Student: The site on this GNAT family N-acetyltransferase mixes aromatic and aliphatic side chains with charges and exposed backbone. How can a minibinder cover the greasy parts while satisfying the polar ones?

The target is: MDIVRANENDLKQVSVLFDQYRQFYKQISNVEGAYHFLVERYRKQESILFVAKQGEQYVGFVQLYPTFSSVAMKDAFILNDLFVINDFRQKGVGKELMKKAFSFANDKGARFICLETATSNIKAQQLYEKMGMTSDSSTQHYIYYWD

The starting binder, 93 residues long, is: VSRRTLERAREVIRLMYEAAAELAAGKLPYRFLIGDQPELSTIKGQVANALRQLRDVFGGDRALIRAFLREQEGLAATEEQRELVRRVLRRAR

Computed backbone of the complex, before any changes:
């Protein structure tokens, strides 16, 4: 199994996985929209995408979004999306994708890599803690939605 | 209104029903997946998500959305499903 940074040629196949990921979050299928979104992020350098391949089969991805630590005056990253297809779950693919993301962030001199997950998502929290992440209970999360 | 548009709209409703059932059973949609849609962990958020998608499907046509939702209310298999559709309809104004 190989984990590599995606280039533009990978995005058509990744869009199928991204569409499955979005459907898990109760969005109706839109593979064309998924492709356009991924291409736009790639071309504008607004994301970092790693893919897991088993032979020629794309089996998972992780997507990072850049952010910053103002206090440290350093780059940082949000681990925003992590997805593995059903047949490859519980085989360490998610862990390997996260390891690649951590290695990338470290190589960029990032202050941190962070994520948000539901407080009720115990299995995901166990994975993140096993990877060495710590939870932060000292802050409140505020969101304003347009529409 | 095209058949494809209606099929996509019905899929929005089916996904909302599925999400609500999973939430009621304590089976959240998150496993090893990380999303940027934290509202999807609540019934209120799933109602909002459904309406957002119906707006996309119907191109923002409020009358079509409301007519579709009234039809879905009549087709709902359970009172729980019917109340979900009513909540979307109230939010759609």
């Amino acid at each position: 199994m190989d984990i590599v940074r995606a280039n533009e040629n990978d995005l058509k196949q990744v869009s199928v996985l991204f569409d499955q990921y979005r459907q898990f979050y109760k969005q109706i299928s839109n593979v064309e929209g998924a492709y356009h979104f991924l291409v736009e992020r790639y071309r504008k350098q607004e994301s970092i995408l790693f893919v897991a391949k088993q032979g020629e089969q794309y089996v998972g991805f992780v997507q990072l979004y850049p952010t910053f630590s103002s206090v440290a005056m350093k780059d940082a990253f949000i681990l925003n999306d992590l997805f593995v297809i059903n047949d490859f779950r519980q085989k360490g693919v998610g862990k390997e994708l996260m390891k690649k993301a951590f290695s990338f962030a470290n190589d960029k001199g990032a202050r941190f890599i962070c994520l948000e997950t539901a407080t009720s998502n115990i299995k995901a929290q166990q994975l993140y803690e096993k990877m060495g992440m710590t939870s932060d209970s000292s802050t409140q999360h505020y969101i304003y939605y347009w529409d | 209104v095209s058949r494809r548009t209606l099929e996509r709209a019905r899929e929005v409703i089916r996904l909302m029903y599925e999400a609500a059932a999973e939430l009621a059973a304590g089976k959240l949609p998150y496993r090893f997946l990380i999303g940027d849609q934290p509202e999807l962990s609540t019934i209120k958020g799933q109602v909002a998500n459904a309406l957002r998608q119906l707006r996309d499907v119907f191109g923002g046509d409020r009358a079509l959305i409301r007519a579709f939702l009234r039809e879905q209310e009549g087709l709902a298999a359970t009172e729980e499903q019917r109340e979900l559709v009513r909540r979307v309809l109230r939010r759609a104004r």

Tutor: By matching them residue by residue. All structures and binding changes here are computed predictions, not measurements. Each variant is built on, and compared with, the best design so far.

Student: What happens with Arg8Tyr and Gln53Tyr?

Tutor: A large predicted loss, with no reliable placement of the binder. Arg8, in helix 1, originally rests against target Ile28, while Gln53, in helix 3, hydrogen-bonds to the backbone of target Lys26 and Ile28. A bulky ring may be unable to replace that amide.

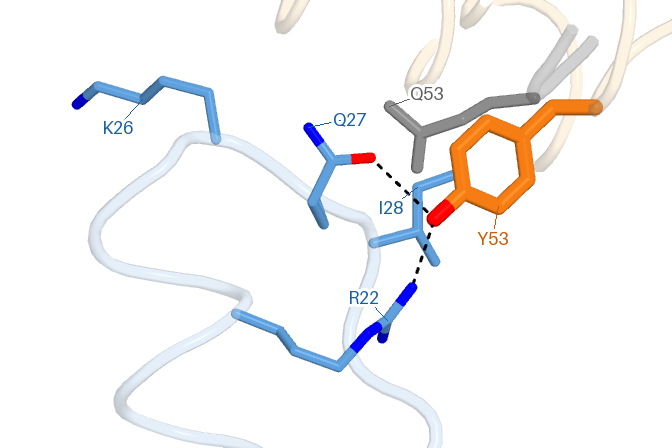
Gln53Tyr near target Lys26, Gln27 and Ile28, with the old side chain gray, the new one orange and target residues blue. These views use one predicted model apiece and draw its polar contacts as dashes; a bond that most other predictions lack is treated as absent in the text.

Student: And Arg8Tyr with Leu40Lys?

Tutor: This is predicted to bind more weakly. Tyr8 preserves the contact with target Ile28, but helix 2's Leu40 lay against target Tyr25, which lysine only grazes. Losing that hydrophobic contact is the likelier cause.

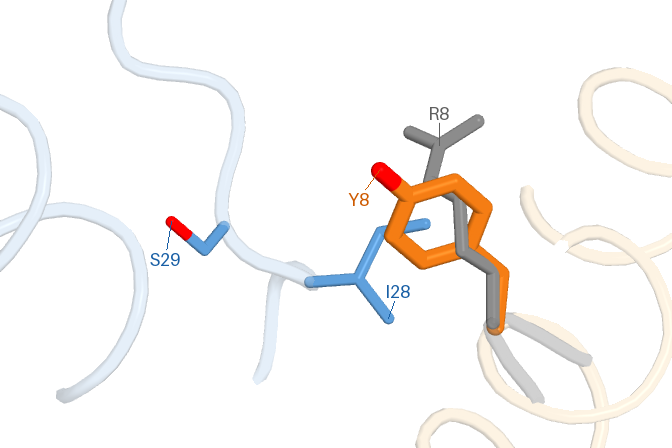
Arg8Tyr beside target Ile28 and Ser29.

Student: What about Glu39Arg?

Tutor: Predicted affinity is essentially unchanged. In helix 2, glutamate only brushes target Tyr145; arginine leans on it and forms a salt bridge with target Asp147. Water may compete away the benefit. We keep the starting design.

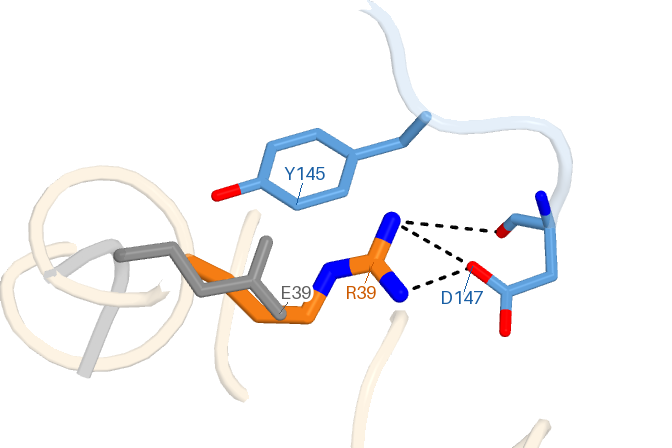
Glu39Arg with target Tyr145 and Asp147.

Student: Suppose we combine Gly35Leu and Glu39Ala.

Tutor: That comes out behind in the prediction. In the loop after helix 1, Leu35 skims target Glu116 just as glycine did. Ala39 has no stable partner, and binder Leu33 loses target Tyr25. The added bulk may disturb the loop.

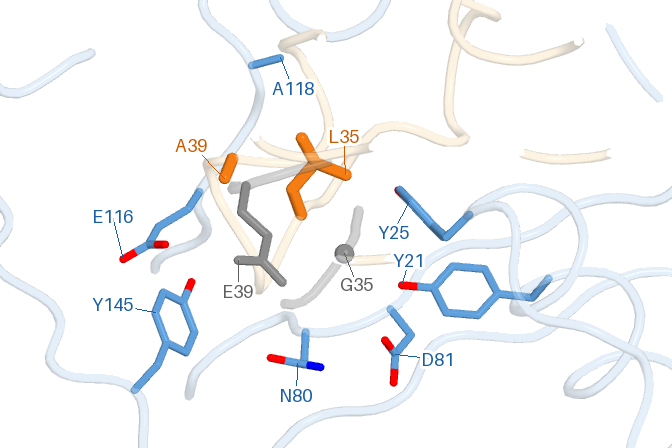
Gly35Leu and Glu39Ala near target Tyr25, Glu116 and Tyr145.

Student: How do Arg31Pro and Glu39Arg fare together?

Tutor: They give a predicted gain, and both carry forward. Loop residue Arg31 sat near target Arg89, a like charge. Proline removes that, and its backbone hydrogen-bonds to target Thr117 and Tyr128, while binder Leu33 pairs backbones with target Glu116. Since Glu39Arg alone was neutral, Arg31Pro probably makes the difference.

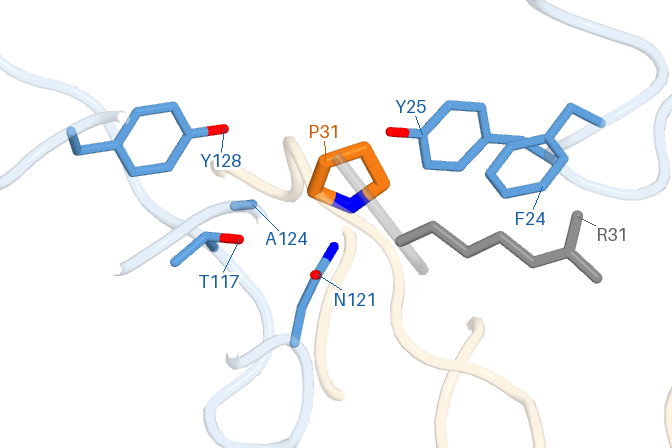
Arg31Pro near target Thr117 and Tyr128, with the old binder overlaid on the new pose.

Student: What does Arg62Lys do?

Tutor: The prediction hardly moves. This helix 4 position keeps its charge and makes no lasting target contact either way. Arginine stays.

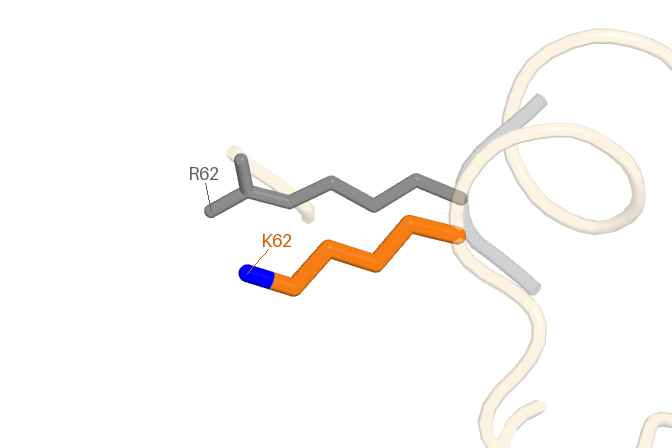
Arg62Lys, with no target residue close enough to draw.

Student: And Gly35Pro with Arg39Glu?

Tutor: Predicted affinity decreases. Pro35 touches target Asn80 but gives up glycine's backbone hydrogen bond to target Tyr145, and Leu33's backbone pairing with target Glu116 disappears. Glu39 loses the bridge to target Asp147, but that mattered little before, so I suspect the loop needs glycine's flexibility.

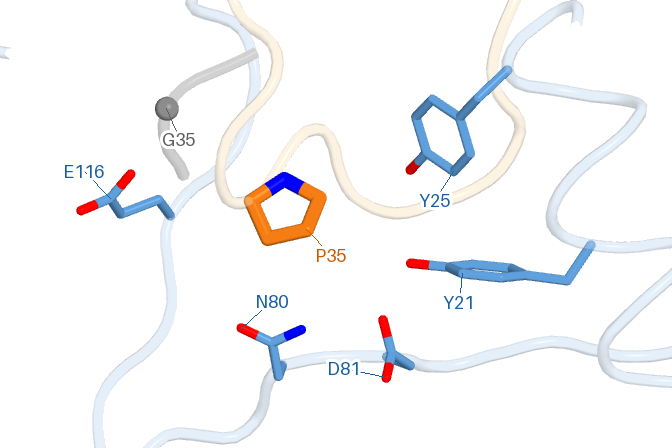
Gly35Pro near target Asn80 and Glu116, with the old binder overlaid on the new pose.

Student: What about Arg8Trp, Leu15Glu, Glu18Tyr and Phe32Trp?

Tutor: The predicted loss is large, and no dependable pose emerges. In helix 1, Arg8 and Leu15 touched target Ile28, and Glu18 paired with target Lys26. In the loop, Phe32 nestled among target Leu79, Leu82 and Tyr128. Charge at Leu15's hydrophobic contact or an oversized ring could each hurt, but we cannot separate the four.

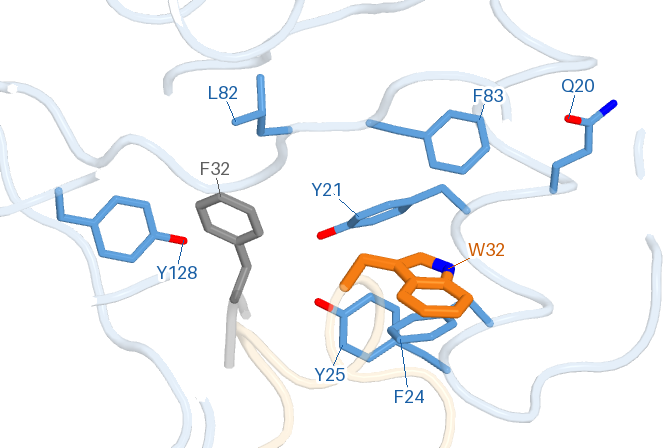
Phe32Trp near target Tyr25, Leu82 and Tyr128, with the variant overlaid on the earlier pose.

Student: And Leu28Tyr with Phe32Val?

Tutor: This pair is predicted to bind more weakly. Tyr28, in the loop, gains contact with target Ala118. Val32 keeps the backbone hydrogen bond to target Tyr25 but no longer reaches target Leu82 or Tyr128, probably leaving that pocket underfilled.

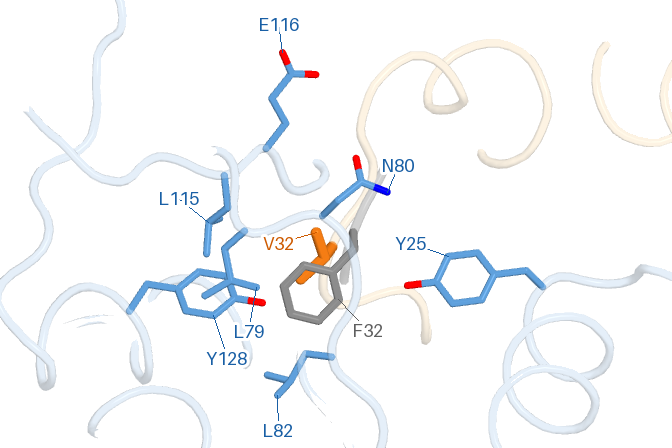
Phe32Val among target Leu79, Leu82 and Tyr128.

Student: What happens with Pro31Glu?

Tutor: It comes out about level in the prediction, so proline stays. Glutamate only skims target Asn121, Lys123 and Ala124, and proline's backbone hydrogen bonds are gone. Perhaps the earlier gain owed more to removing arginine than to adding proline.

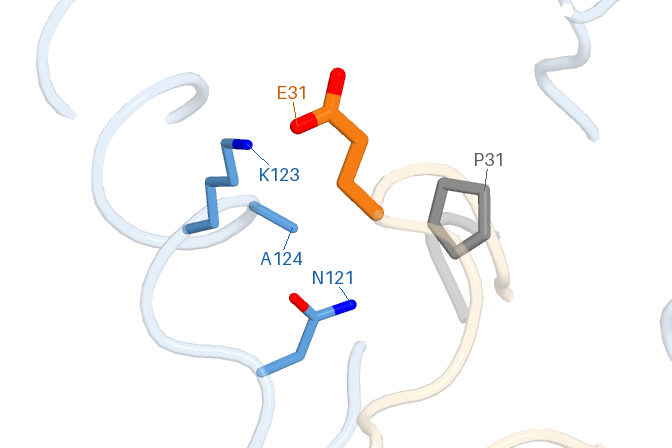
Pro31Glu near target Asn121, Lys123 and Ala124, with the old binder overlaid on the new pose.

Student: How about Pro29Asp, Ile34Thr, Gln37Met and Lys44Glu?

Tutor: Predicted affinity increases, and all four are kept. In the loop, Asp29 still touches target Asn121, while Thr34 gives up isoleucine's contacts with target Ile78 and Leu115 and sits lightly by polar Asn80 and Glu116. Helix 2's Met37 settles against target Ala118, which glutamine only brushed. Position 44, in helix 3, stays clear of the target. These contacts don't single out a cause.

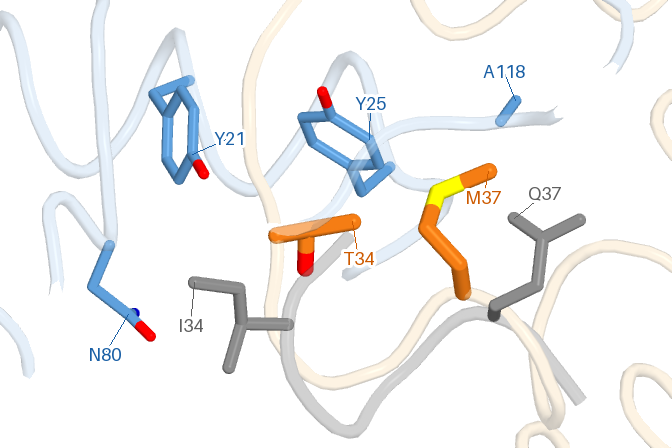
Ile34Thr and Gln37Met near target Asn80 and Ala118, with the old binder overlaid on the new pose.

Student: And Glu18Gln?

Tutor: There is no appreciable predicted change, although the salt bridge to target Lys26 is lost. Binder Glu22 also pairs with that lysine and may suffice. We retain Glu18.

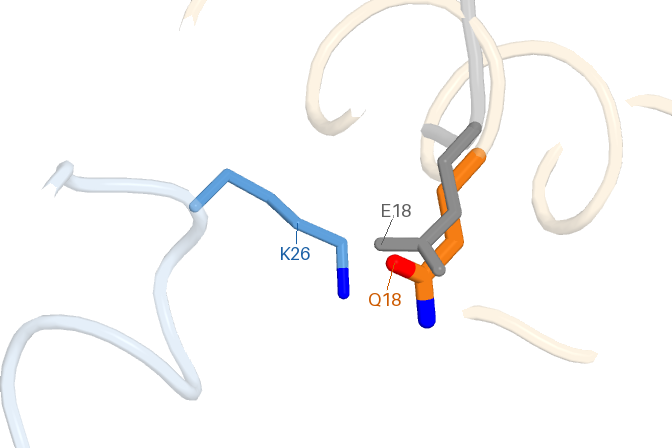
Glu18Gln beside target Lys26.

Student: What does Pro38Arg do?

Tutor: It comes out ahead in the prediction and becomes the best design so far. In helix 2, proline touched target Ile143. Arginine keeps that contact, adds target His141 and forms a salt bridge with target Glu116. Its long hydrocarbon stem and charged tip seem to suit this mixed patch. Binder Leu33 also gains target Thr117 and Ala118, while Met37 leaves Ala118.

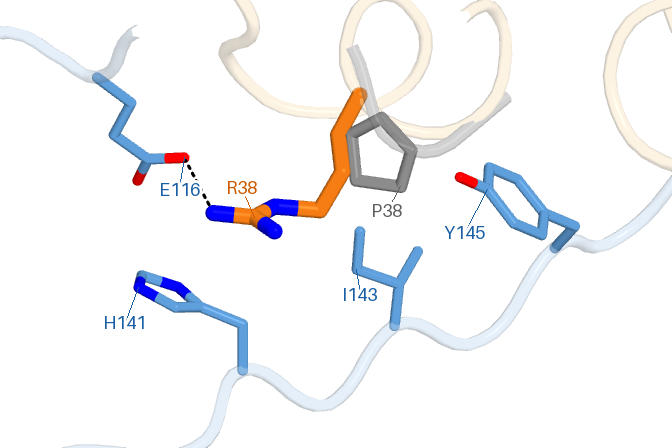
Pro38Arg with target Glu116, His141 and Ile143.

Student: And Leu28Phe?

Tutor: Predicted binding stays about the same. Leucine lay against target Lys26, whereas the ring only grazes target Ser120, suggesting that this contact contributes little. Leucine remains.

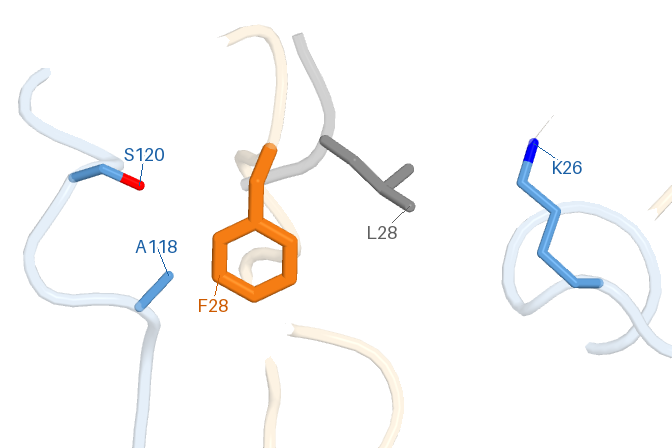
Leu28Phe near target Lys26 and Ser120.

Student: What about Leu28Glu, Asp29Tyr, Phe32Ser and Arg52Thr?

Tutor: Predicted affinity decreases sharply. Glu28 shifts to target Ser120, Tyr29 abandons target Asn121 for Phe24 and Lys26, and helix 3's Thr52 hydrogen-bonds to target Asp147 instead of Gln27. Ser32 loses both the hydrophobic contacts and the backbone bond to target Tyr25. Emptying that pocket is a plausible cause, though not isolated.

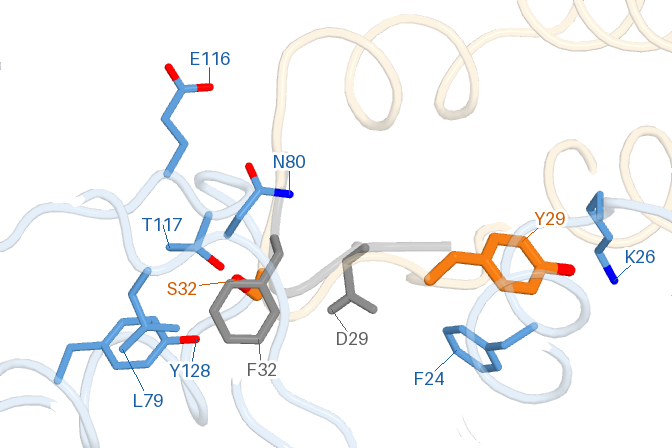
Phe32Ser and Asp29Tyr near target Phe24, Lys26, Leu79 and Tyr128.

Student: And Glu22Met, Phe32Tyr, Leu33Phe and Val57Ser?

Tutor: That variant is predicted to bind much more weakly. Met22, in helix 1, cannot form the salt bridge with target Lys26. Tyr32 retains target Leu82 but loses Leu79, Leu115 and Tyr128, perhaps because its hydroxyl fits poorly there. Phe33 loses the backbone pairing with target Glu116. Helix 3's position 57 only skims target Ile28 either way. The blame may be shared.

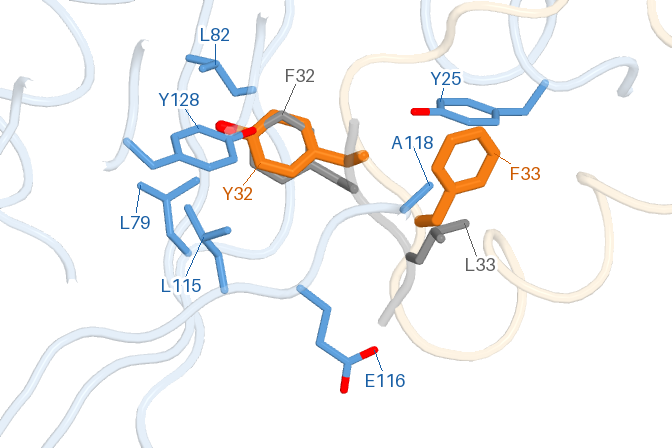
Phe32Tyr and Leu33Phe near target Leu82, Glu116 and Tyr128.

Student: What happens with Thr34Arg?

Tutor: The prediction shows neither gain nor loss. Threonine's hydrogen bond to target Asn80 gives way to arginine's contact with target Ile78, apparently an even exchange. Threonine stays.

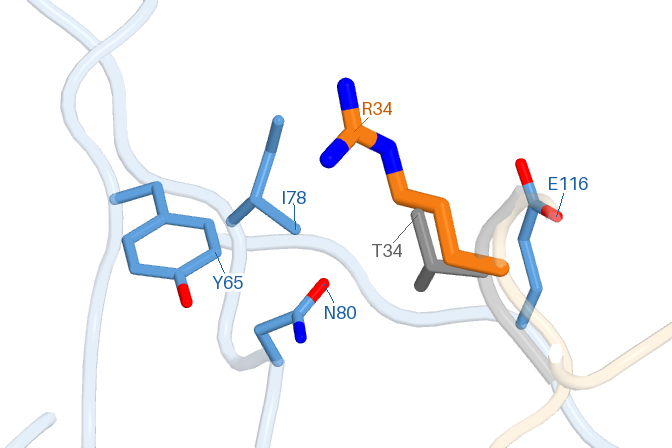
Thr34Arg near target Ile78 and Asn80.

Student: Which design is best overall?

Tutor: The one carrying Pro29Asp, Arg31Pro, Ile34Thr, Gln37Met, Pro38Arg, Glu39Arg and Lys44Glu. It is predicted to bind far more tightly than the start, with a confidently modelled interface.

Its sequence is: VSRRTLERAREVIRLMYEAAAELAAGKLDYPFLTGDMRRLSTIEGQVANALRQLRDVFGGDRALIRAFLREQEGLAATEEQRELVRRVLRRAR

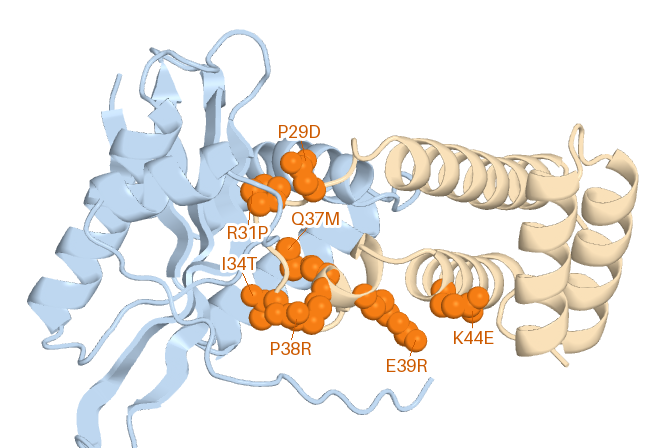
The final complex, with the target pale blue, the binder pale orange and side chains that differ from the start as orange spheres.

Student: So what does this target want from a binder?

Tutor: The predictions favor a loop that sets Phe32 among target Leu79, Leu82, Leu115 and Tyr128 and pairs Leu33's backbone with target Glu116. They favor arginine at binder position 38, spanning target Ile143, His141 and Glu116, and hydrophobic Leu40 against target Tyr25. Binder Leu15, Glu22 and Gln53 hold the target's Lys26 to Ile28 stretch through nonpolar contact, charge and hydrogen bonding, respectively. Binder positions 18, 28, 34, 39 and 62 each tolerate the single substitution tried, so an extra salt bridge need not pay.

Avoid arginine at binder position 31, and be wary of replacing Gly35 or Phe32. Every variant altering either of those two brings a predicted loss, though always alongside other mutations.